User: A tyrosine sits on a helix at the site this nanobody faces on its target, an HTH hxlR-type domain-containing protein from Bacillaceae. These are the starting sequences.

Target: MDQKKICPRFEKALKILNHRWNTLLIFQLLDGPQRYSVIKNQLNISSRVLTERLKELETEEIVLRTVIPSTPVVIEYELTEKGYALAPVLKAIEQWSSEWVAITEK

Nanobody: EVQLVESGGGLVQAGESLRLSCAASGSLSIYHLMGWYRQPPGKQREGVAAITSSDIITYAESVKGRFAISKANAKNTVYLQMNSLRPEDTAVYYCKVTRRLDEYWGQGTQVTVSS

Modelled complex:
Amino acid sequence: MDQKKICPRFEKALKILNHRWNTLLIFQLLDGPQRYSVIKNQLNISSRVLTERLKELETEEIVLRTVIPSTPVVIEYELTEKGYALAPVLKAIEQWSSEWVAITEK
Amino acid sequence: EVQLVESGGGLVQAGESLRLSCAASGSLSIYHLMGWYRQPPGKQREGVAAITSSDIITYAESVKGRFAISKANAKNTVYLQMNSLRPEDTAVYYCKVTRRLDEYWGQGTQVTVSS
Repeated sequence: MDQKKICPRFEKALKILNHRWNTLLIFQLLDGPQRYSVIKNQLNISSRVLTERLKELETEEIVLRTVIPSTPVVIEYELTEKGYALAPVLKAIEQWSSEWVAITEK
Repeated sequence: EVQLVESGGGLVQAGESLRLSCAASGSLSIYHLMGWYRQPPGKQREGVAAITSSDIITYAESVKGRFAISKANAKNTVYLQMNSLRPEDTAVYYCKVTRRLDEYWGQGTQVTVSS
């Protein structure tokens, strides 16, 4: 007799994905490596929030910060393999939303 | 829609090497993650090696130092060099490429390592 129980791993995954900017950052980085300023401008996100979210996603090993030794030095953010593994999840959300979510204009 | 064809599998003895190839029907330059995955008999598919478009490489711990992933964009091909093969490397090996929300898989190639 099993009691229904939320898997701790699933609950942790939901905490990551339920944060609006976390999922939007992952979605943005599906296009490949990007500099901080490109991400900030594309998402129209504040620097404070972007820095916080990138740090969290680095800690979760979803995002990698790469230093490119050029002149000047370039810093890029990109998805790891773990990050790219979220693509099917985001695709399912996109597909579900296109069918079931209505956009209401006022 | 890209098609991926793996080749280079086969039966080898423990300690030998194999080189797998994954030929894409179109340009690899539009994909941001390319990788090799394997399904051992009776087990779940697992990651083996991956390379990003920026050449960031990740290996499963069990294959580090023995396997090497590479790509040749001019040939639209991803490679897996497998050295010092062990019986536990026996699996069907699959190639995958990813662009944005889309994943594309090959049909797989069998690798069998006998002791």

What surrounds that tyrosine?

Model: The target's Tyr84 shares a helical surface with Glu81, Pro88 and Lys91. Another helix supplies Leu30 and Asp31, and strands supply Leu64 and Glu78. Numbering runs sequentially along each chain, without an antibody scheme. All structures and binding outcomes here are computed, and none is measured.

User: Taking the starting nanobody as the baseline, what does R100H in CDR3 do?

Model: The candidate is less likely to bind, by the model. Arg100 lies against the target's Leu30 and forms a salt bridge with Asp31, whereas the histidine version has no reliable placement. Shorter and mostly neutral, histidine probably cannot replace that charge pair.

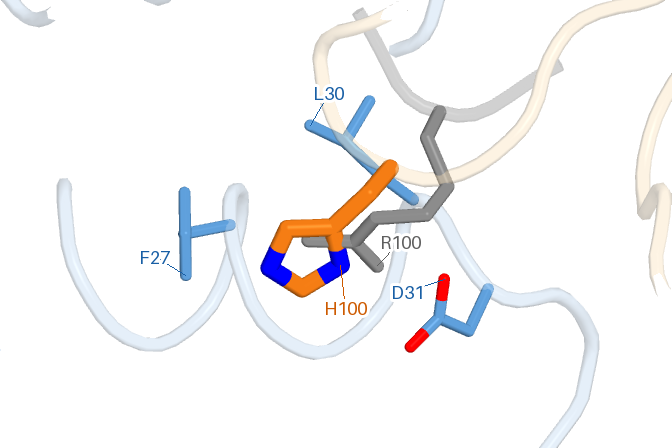
R100H, with the old side chain gray, the new one orange, and target Phe27, Leu30 and Asp31 blue. Each close-up shows one of several predicted models, with close polar atoms joined by dashes; the discussion ignores those that don't recur across predictions.

User: And A50Y in CDR2?

Model: Predicted binding becomes less likely. Ala50 sits against the target's Glu81, and with tyrosine the model cannot settle on a complex. The ring may need more room than this spot offers.

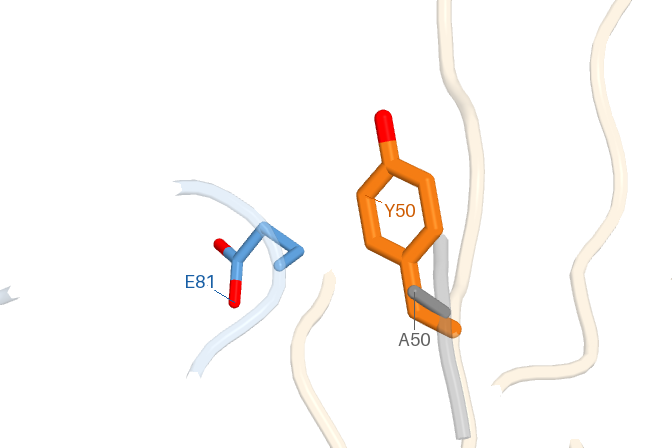
A50Y beside target Glu81.

User: What about reversing a CDR3 charge with E103R?

Model: The model rates it less likely to bind. Glu103 rests on the target's Pro88, while the arginine candidate's position is uncertain. A positive charge may be unwelcome on the helix that carries Lys91.

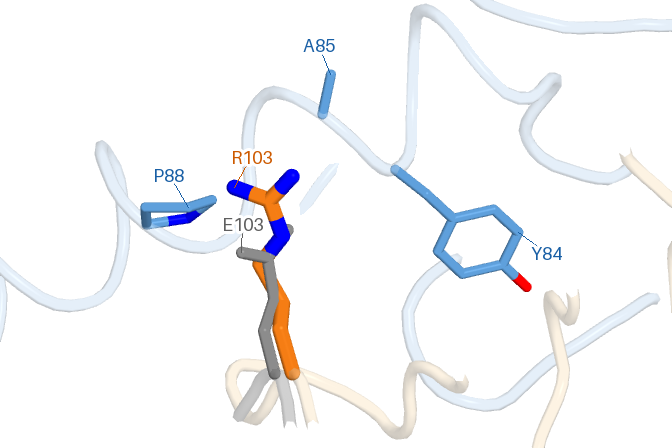
E103R with target Tyr84, Ala85 and Pro88.

User: How does H32Y in CDR1 fare?

Model: It has a lower predicted chance of binding. His32 hydrogen-bonds to the target backbone at Leu30 and Asp31 and touches Gly32 and Tyr84. Tyrosine yields no dependable arrangement, perhaps because it is larger and lacks the ring nitrogens that make those bonds.

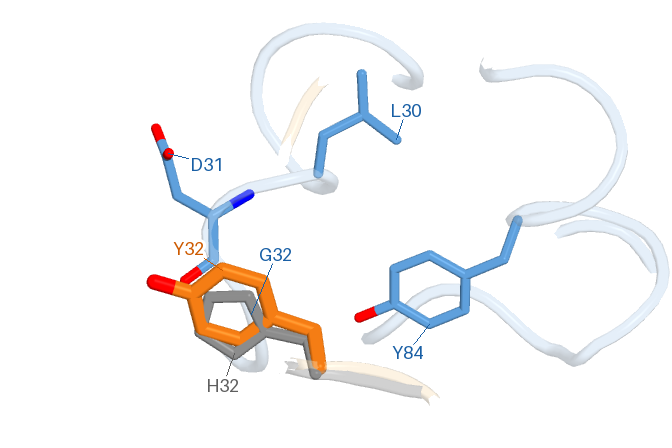
H32Y laid onto the earlier design's pose, with target Leu30, Asp31, Gly32 and Tyr84.

User: What happens with S54G in CDR2?

Model: Binding is less likely, by the model. Ser54 hydrogen-bonds to the target's Glu78, and the glycine candidate is not placed with confidence. Losing the hydroxyl and loosening the loop could both contribute.

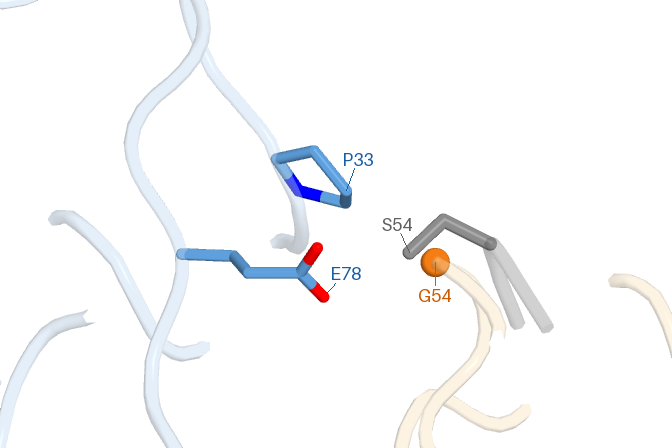
S54G near target Pro33 and Glu78.

User: And S54H at the same position?

Model: This candidate is also modelled as less likely to bind, with no trustworthy structure. Histidine can donate a hydrogen bond, but its ring may not reach the target's Glu78 as serine does. Both results suggest a need for a small polar group.

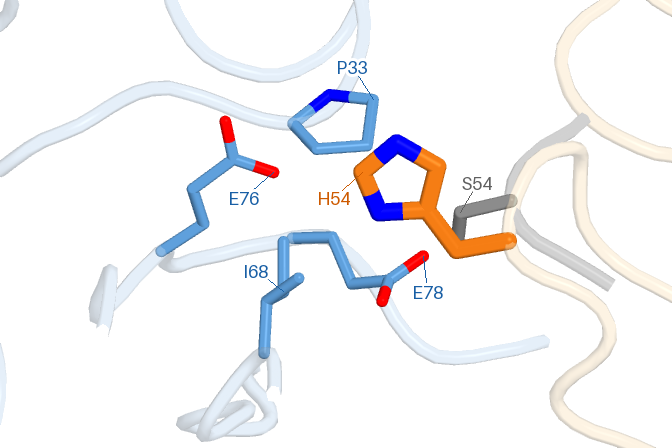
S54H among target Pro33, Ile68, Glu76 and Glu78.

User: What does T52I in CDR2 do?

Model: It makes binding far more likely, by the model, and becomes the baseline. Thr52 only grazes the target's Glu78 and Leu79, whereas Ile52 fits against Glu78, Thr80 and Tyr84. Isoleucine keeps threonine's branching but is larger and nonpolar, so it plausibly fills a gap beside the aromatic ring.

Elsewhere, the binder's Ser53 now meets target Pro33. His32 loses its bond to the Leu30 backbone, and Leu101 loses contact with target Ala87.

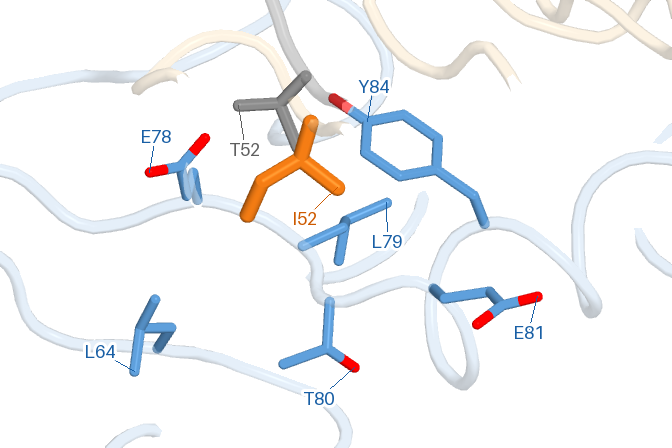
T52I with target Glu78, Leu79, Thr80 and Tyr84.

User: With Ile52 in place, what about E103A?

Model: The predicted likelihood of binding falls. Alanine gives up the contact with target Pro88 and finds no lasting partner, although the binder's Leu101 regains Ala87. Either glutamate's length or its charge could be what is missed.

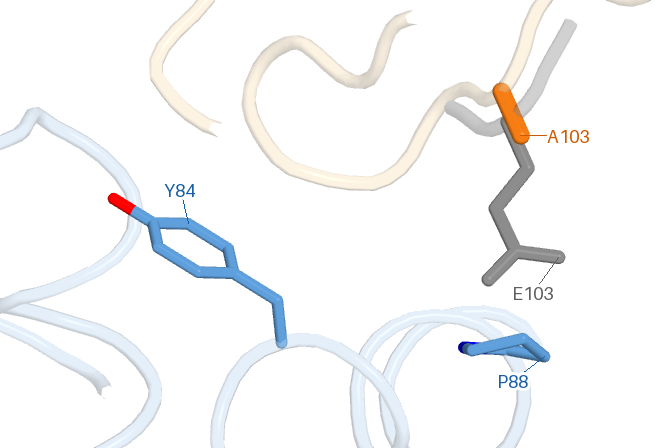
E103A near target Tyr84 and Pro88.

User: And E103I?

Model: That one is far less likely to bind, by the model. Ile103 touches the target's Ala87 as well as Pro88. The binder also gains hydrogen bonds from His32 to the Leu30 backbone and from Thr58 to Glu81, and Leu101 reaches Ala87.

These added contacts do not explain the drop. Arginine, alanine and isoleucine all remove a negative charge, which hints that the charge matters, though Glu103 shows no salt bridge.

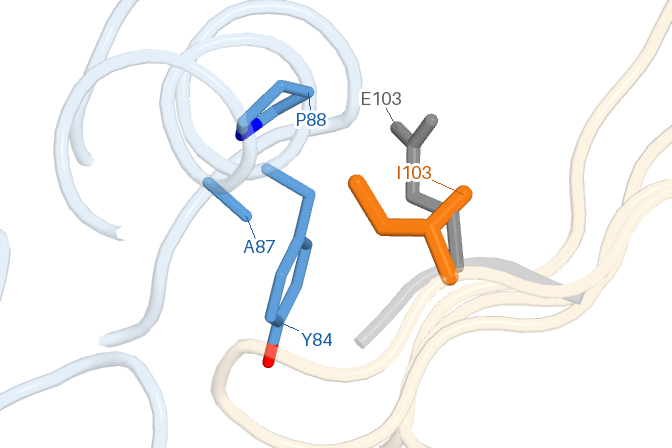
E103I with target Tyr84, Ala87 and Pro88.

User: How does T98W in CDR3 turn out?

Model: The model makes binding much less likely. Thr98 just brushes the target's Tyr84 and Ala87, while tryptophan presses against both and Pro88. The binder's Leu101 picks up Ala87, but Glu103 loses Pro88. The large ring may be displacing a useful neighbour.

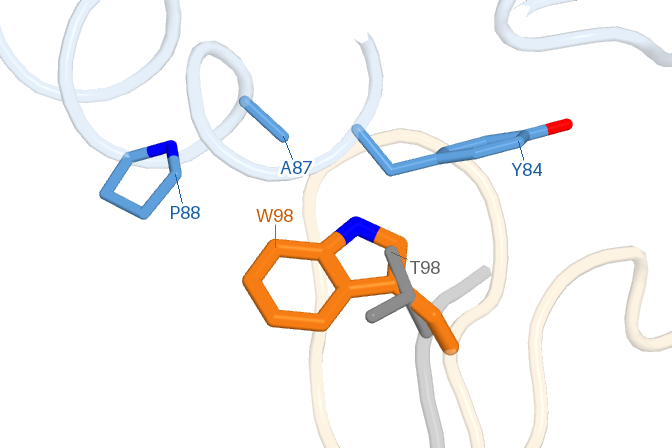
T98W with target Tyr84, Ala87 and Pro88.

User: Back in CDR1, what about H32L?

Model: It comes out less likely to bind in the prediction. Leucine keeps histidine's contacts with target Asp31, Gly32 and Tyr84, and the binder's Ser53 gains a hydrogen bond to Glu78, so the contacts offer no clear cause. Together with the tyrosine result, this suggests that a compact polar ring suits the position.

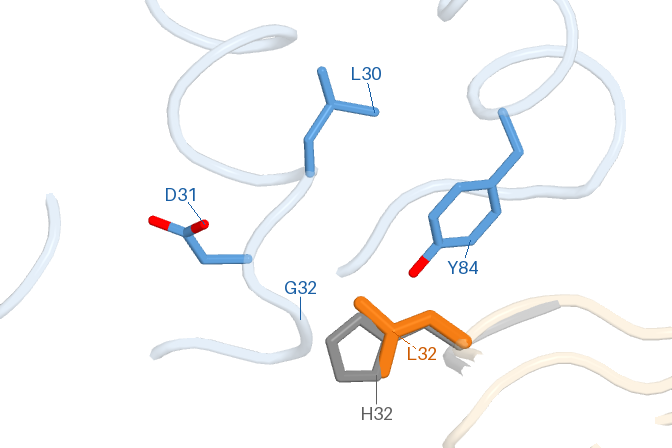
H32L with target Leu30, Asp31, Gly32 and Tyr84.

User: And next door, L33I?

Model: The computed chance of binding drops sharply. Leu33 nestles against the target's Glu81 and Tyr84, but its isomer leaves the complex unresolved. Isoleucine branches closer to the backbone, so shape probably matters here beyond being hydrophobic.

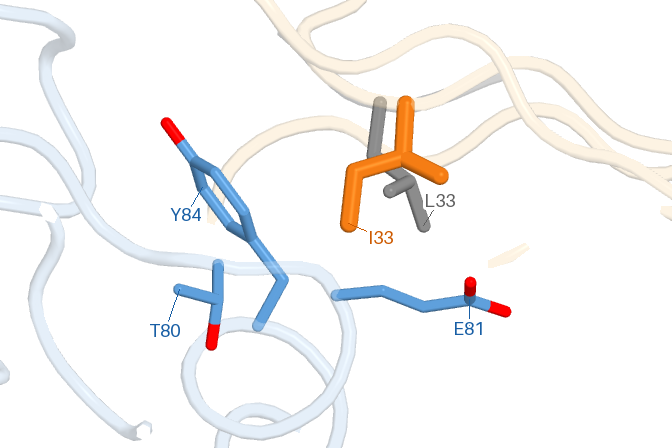
L33I near target Thr80, Glu81 and Tyr84.

User: What does S53Y in CDR2 give?

Model: It gives a candidate far less likely to bind, by the model. Ser53 lies against Pro33 in a target loop, and the tyrosine version has no convincing fit. A bulky ring may crowd that loop.

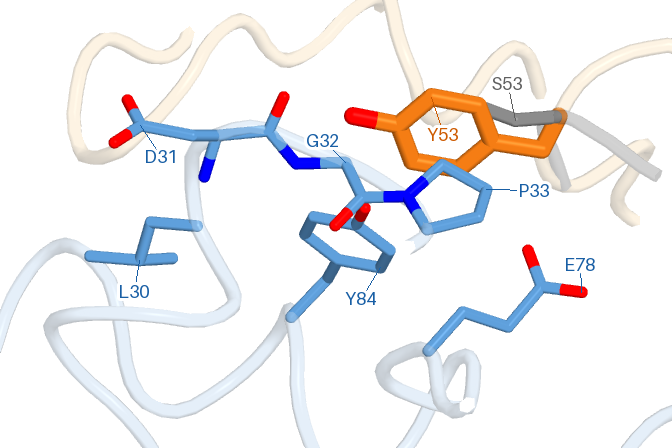
S53Y laid onto the earlier design's pose, with target Asp31, Gly32, Pro33 and Glu78.

User: How about L33F?

Model: Binding is predicted to be much less likely. Leucine's fit against target Glu81 and Tyr84 gives way to an uncertain complex. Phenylalanine is larger and flat, which supports the idea that this spot selects for leucine's shape.

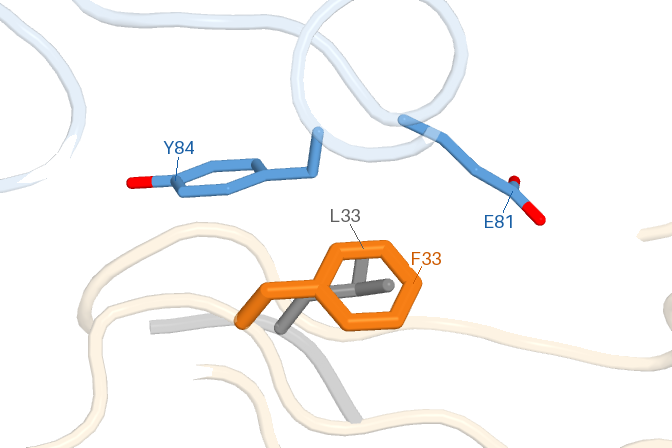
L33F beside target Glu81 and Tyr84.

User: What about L101V in CDR3?

Model: The model finds it about as likely to bind, and the baseline keeps leucine. Leu101 touches the target's Phe27, Leu30, Leu90, Lys91 and Glu94, while valine retains only Leu90 and Lys91. The longer reach apparently adds little.

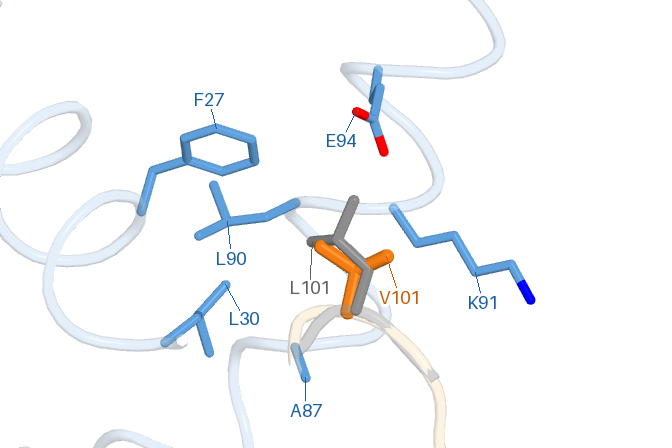
L101V with target Phe27, Leu30, Leu90, Lys91 and Glu94.

User: And T98S?

Model: This edit makes binding less likely, by the model. Serine keeps a faint contact with target Tyr84 and loses the one with Ala87. Since tryptophan also does worse, threonine's modest, branched shape may fit best or help support CDR3.

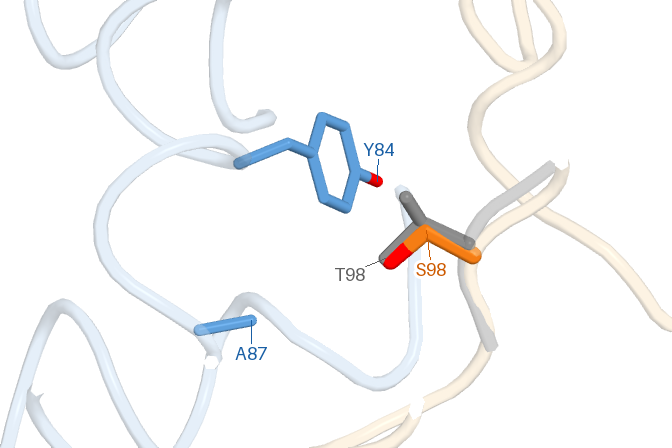
T98S near target Tyr84 and Ala87.

User: What does T58Y in CDR2 do?

Model: The candidate is more likely to bind, by the model, and becomes the baseline. Thr58 hardly reaches the target's Glu81, whereas Tyr58 lies along Thr80 and Glu81. The added surface seems to outweigh the lost hydrogen bond between Glu81 and the binder's framework residue Tyr37.

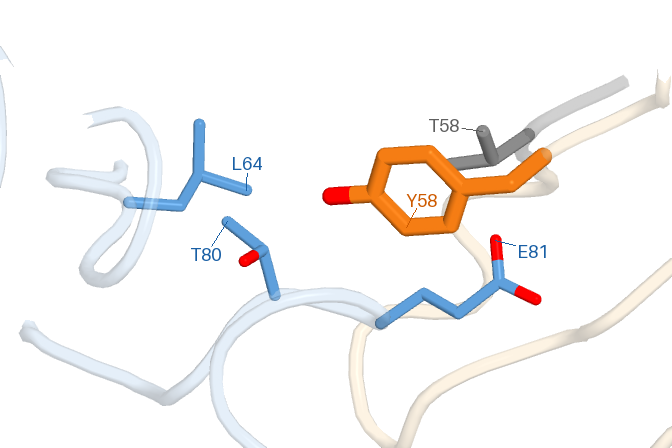
T58Y with target Leu64, Thr80 and Glu81.

User: Which design is best overall?

Model: It is T52I/T58Y, which the model rates far more likely to bind than the start, with a moderately confident interface.

Final nanobody: EVQLVESGGGLVQAGESLRLSCAASGSLSIYHLMGWYRQPPGKQREGVAAIISSDIIYYAESVKGRFAISKANAKNTVYLQMNSLRPEDTAVYYCKVTRRLDEYWGQGTQVTVSS

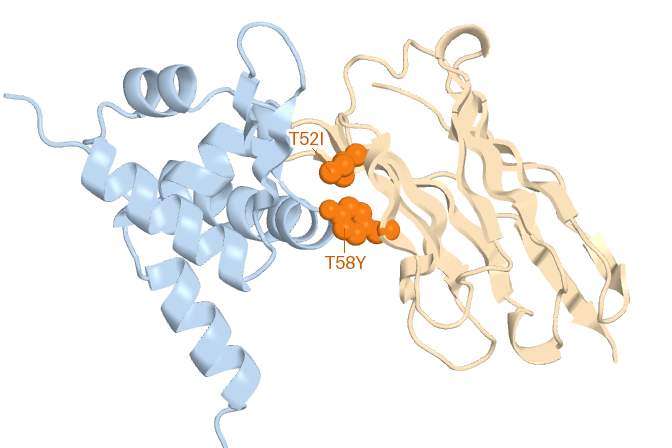
The whole final complex, with the target pale blue, the binder pale orange and the side chains that differ from the start as orange spheres.

User: What does this target want from a binder?

Model: The predictions favor filling out CDR2, with hydrophobic Ile52 against target Glu78 and Tyr84, and aromatic Tyr58 over Thr80 and Glu81. Nearby, they favor small side chains: Ala50 at Glu81, Ser53 at Pro33 and Ser54 bonding to Glu78. In CDR1, they favor polar His32 beside the Asp31 backbone and Leu33 against Tyr84.

In CDR3, they favor Thr98, positive Arg100 paired with target Asp31, and acidic Glu103 by Pro88. Position 101 accepts leucine or valine. The binder's Asp102 pairs with Lys91 and its Ile56 touches Leu64, but neither is tested by an edit.

The predictions argue against large rings at binder positions 50, 53 and 98, reshaping Leu33, and replacing His32, Ser54, Arg100 or Glu103. Extra contacts alone are a poor guide, because they can accompany much weaker predicted binding.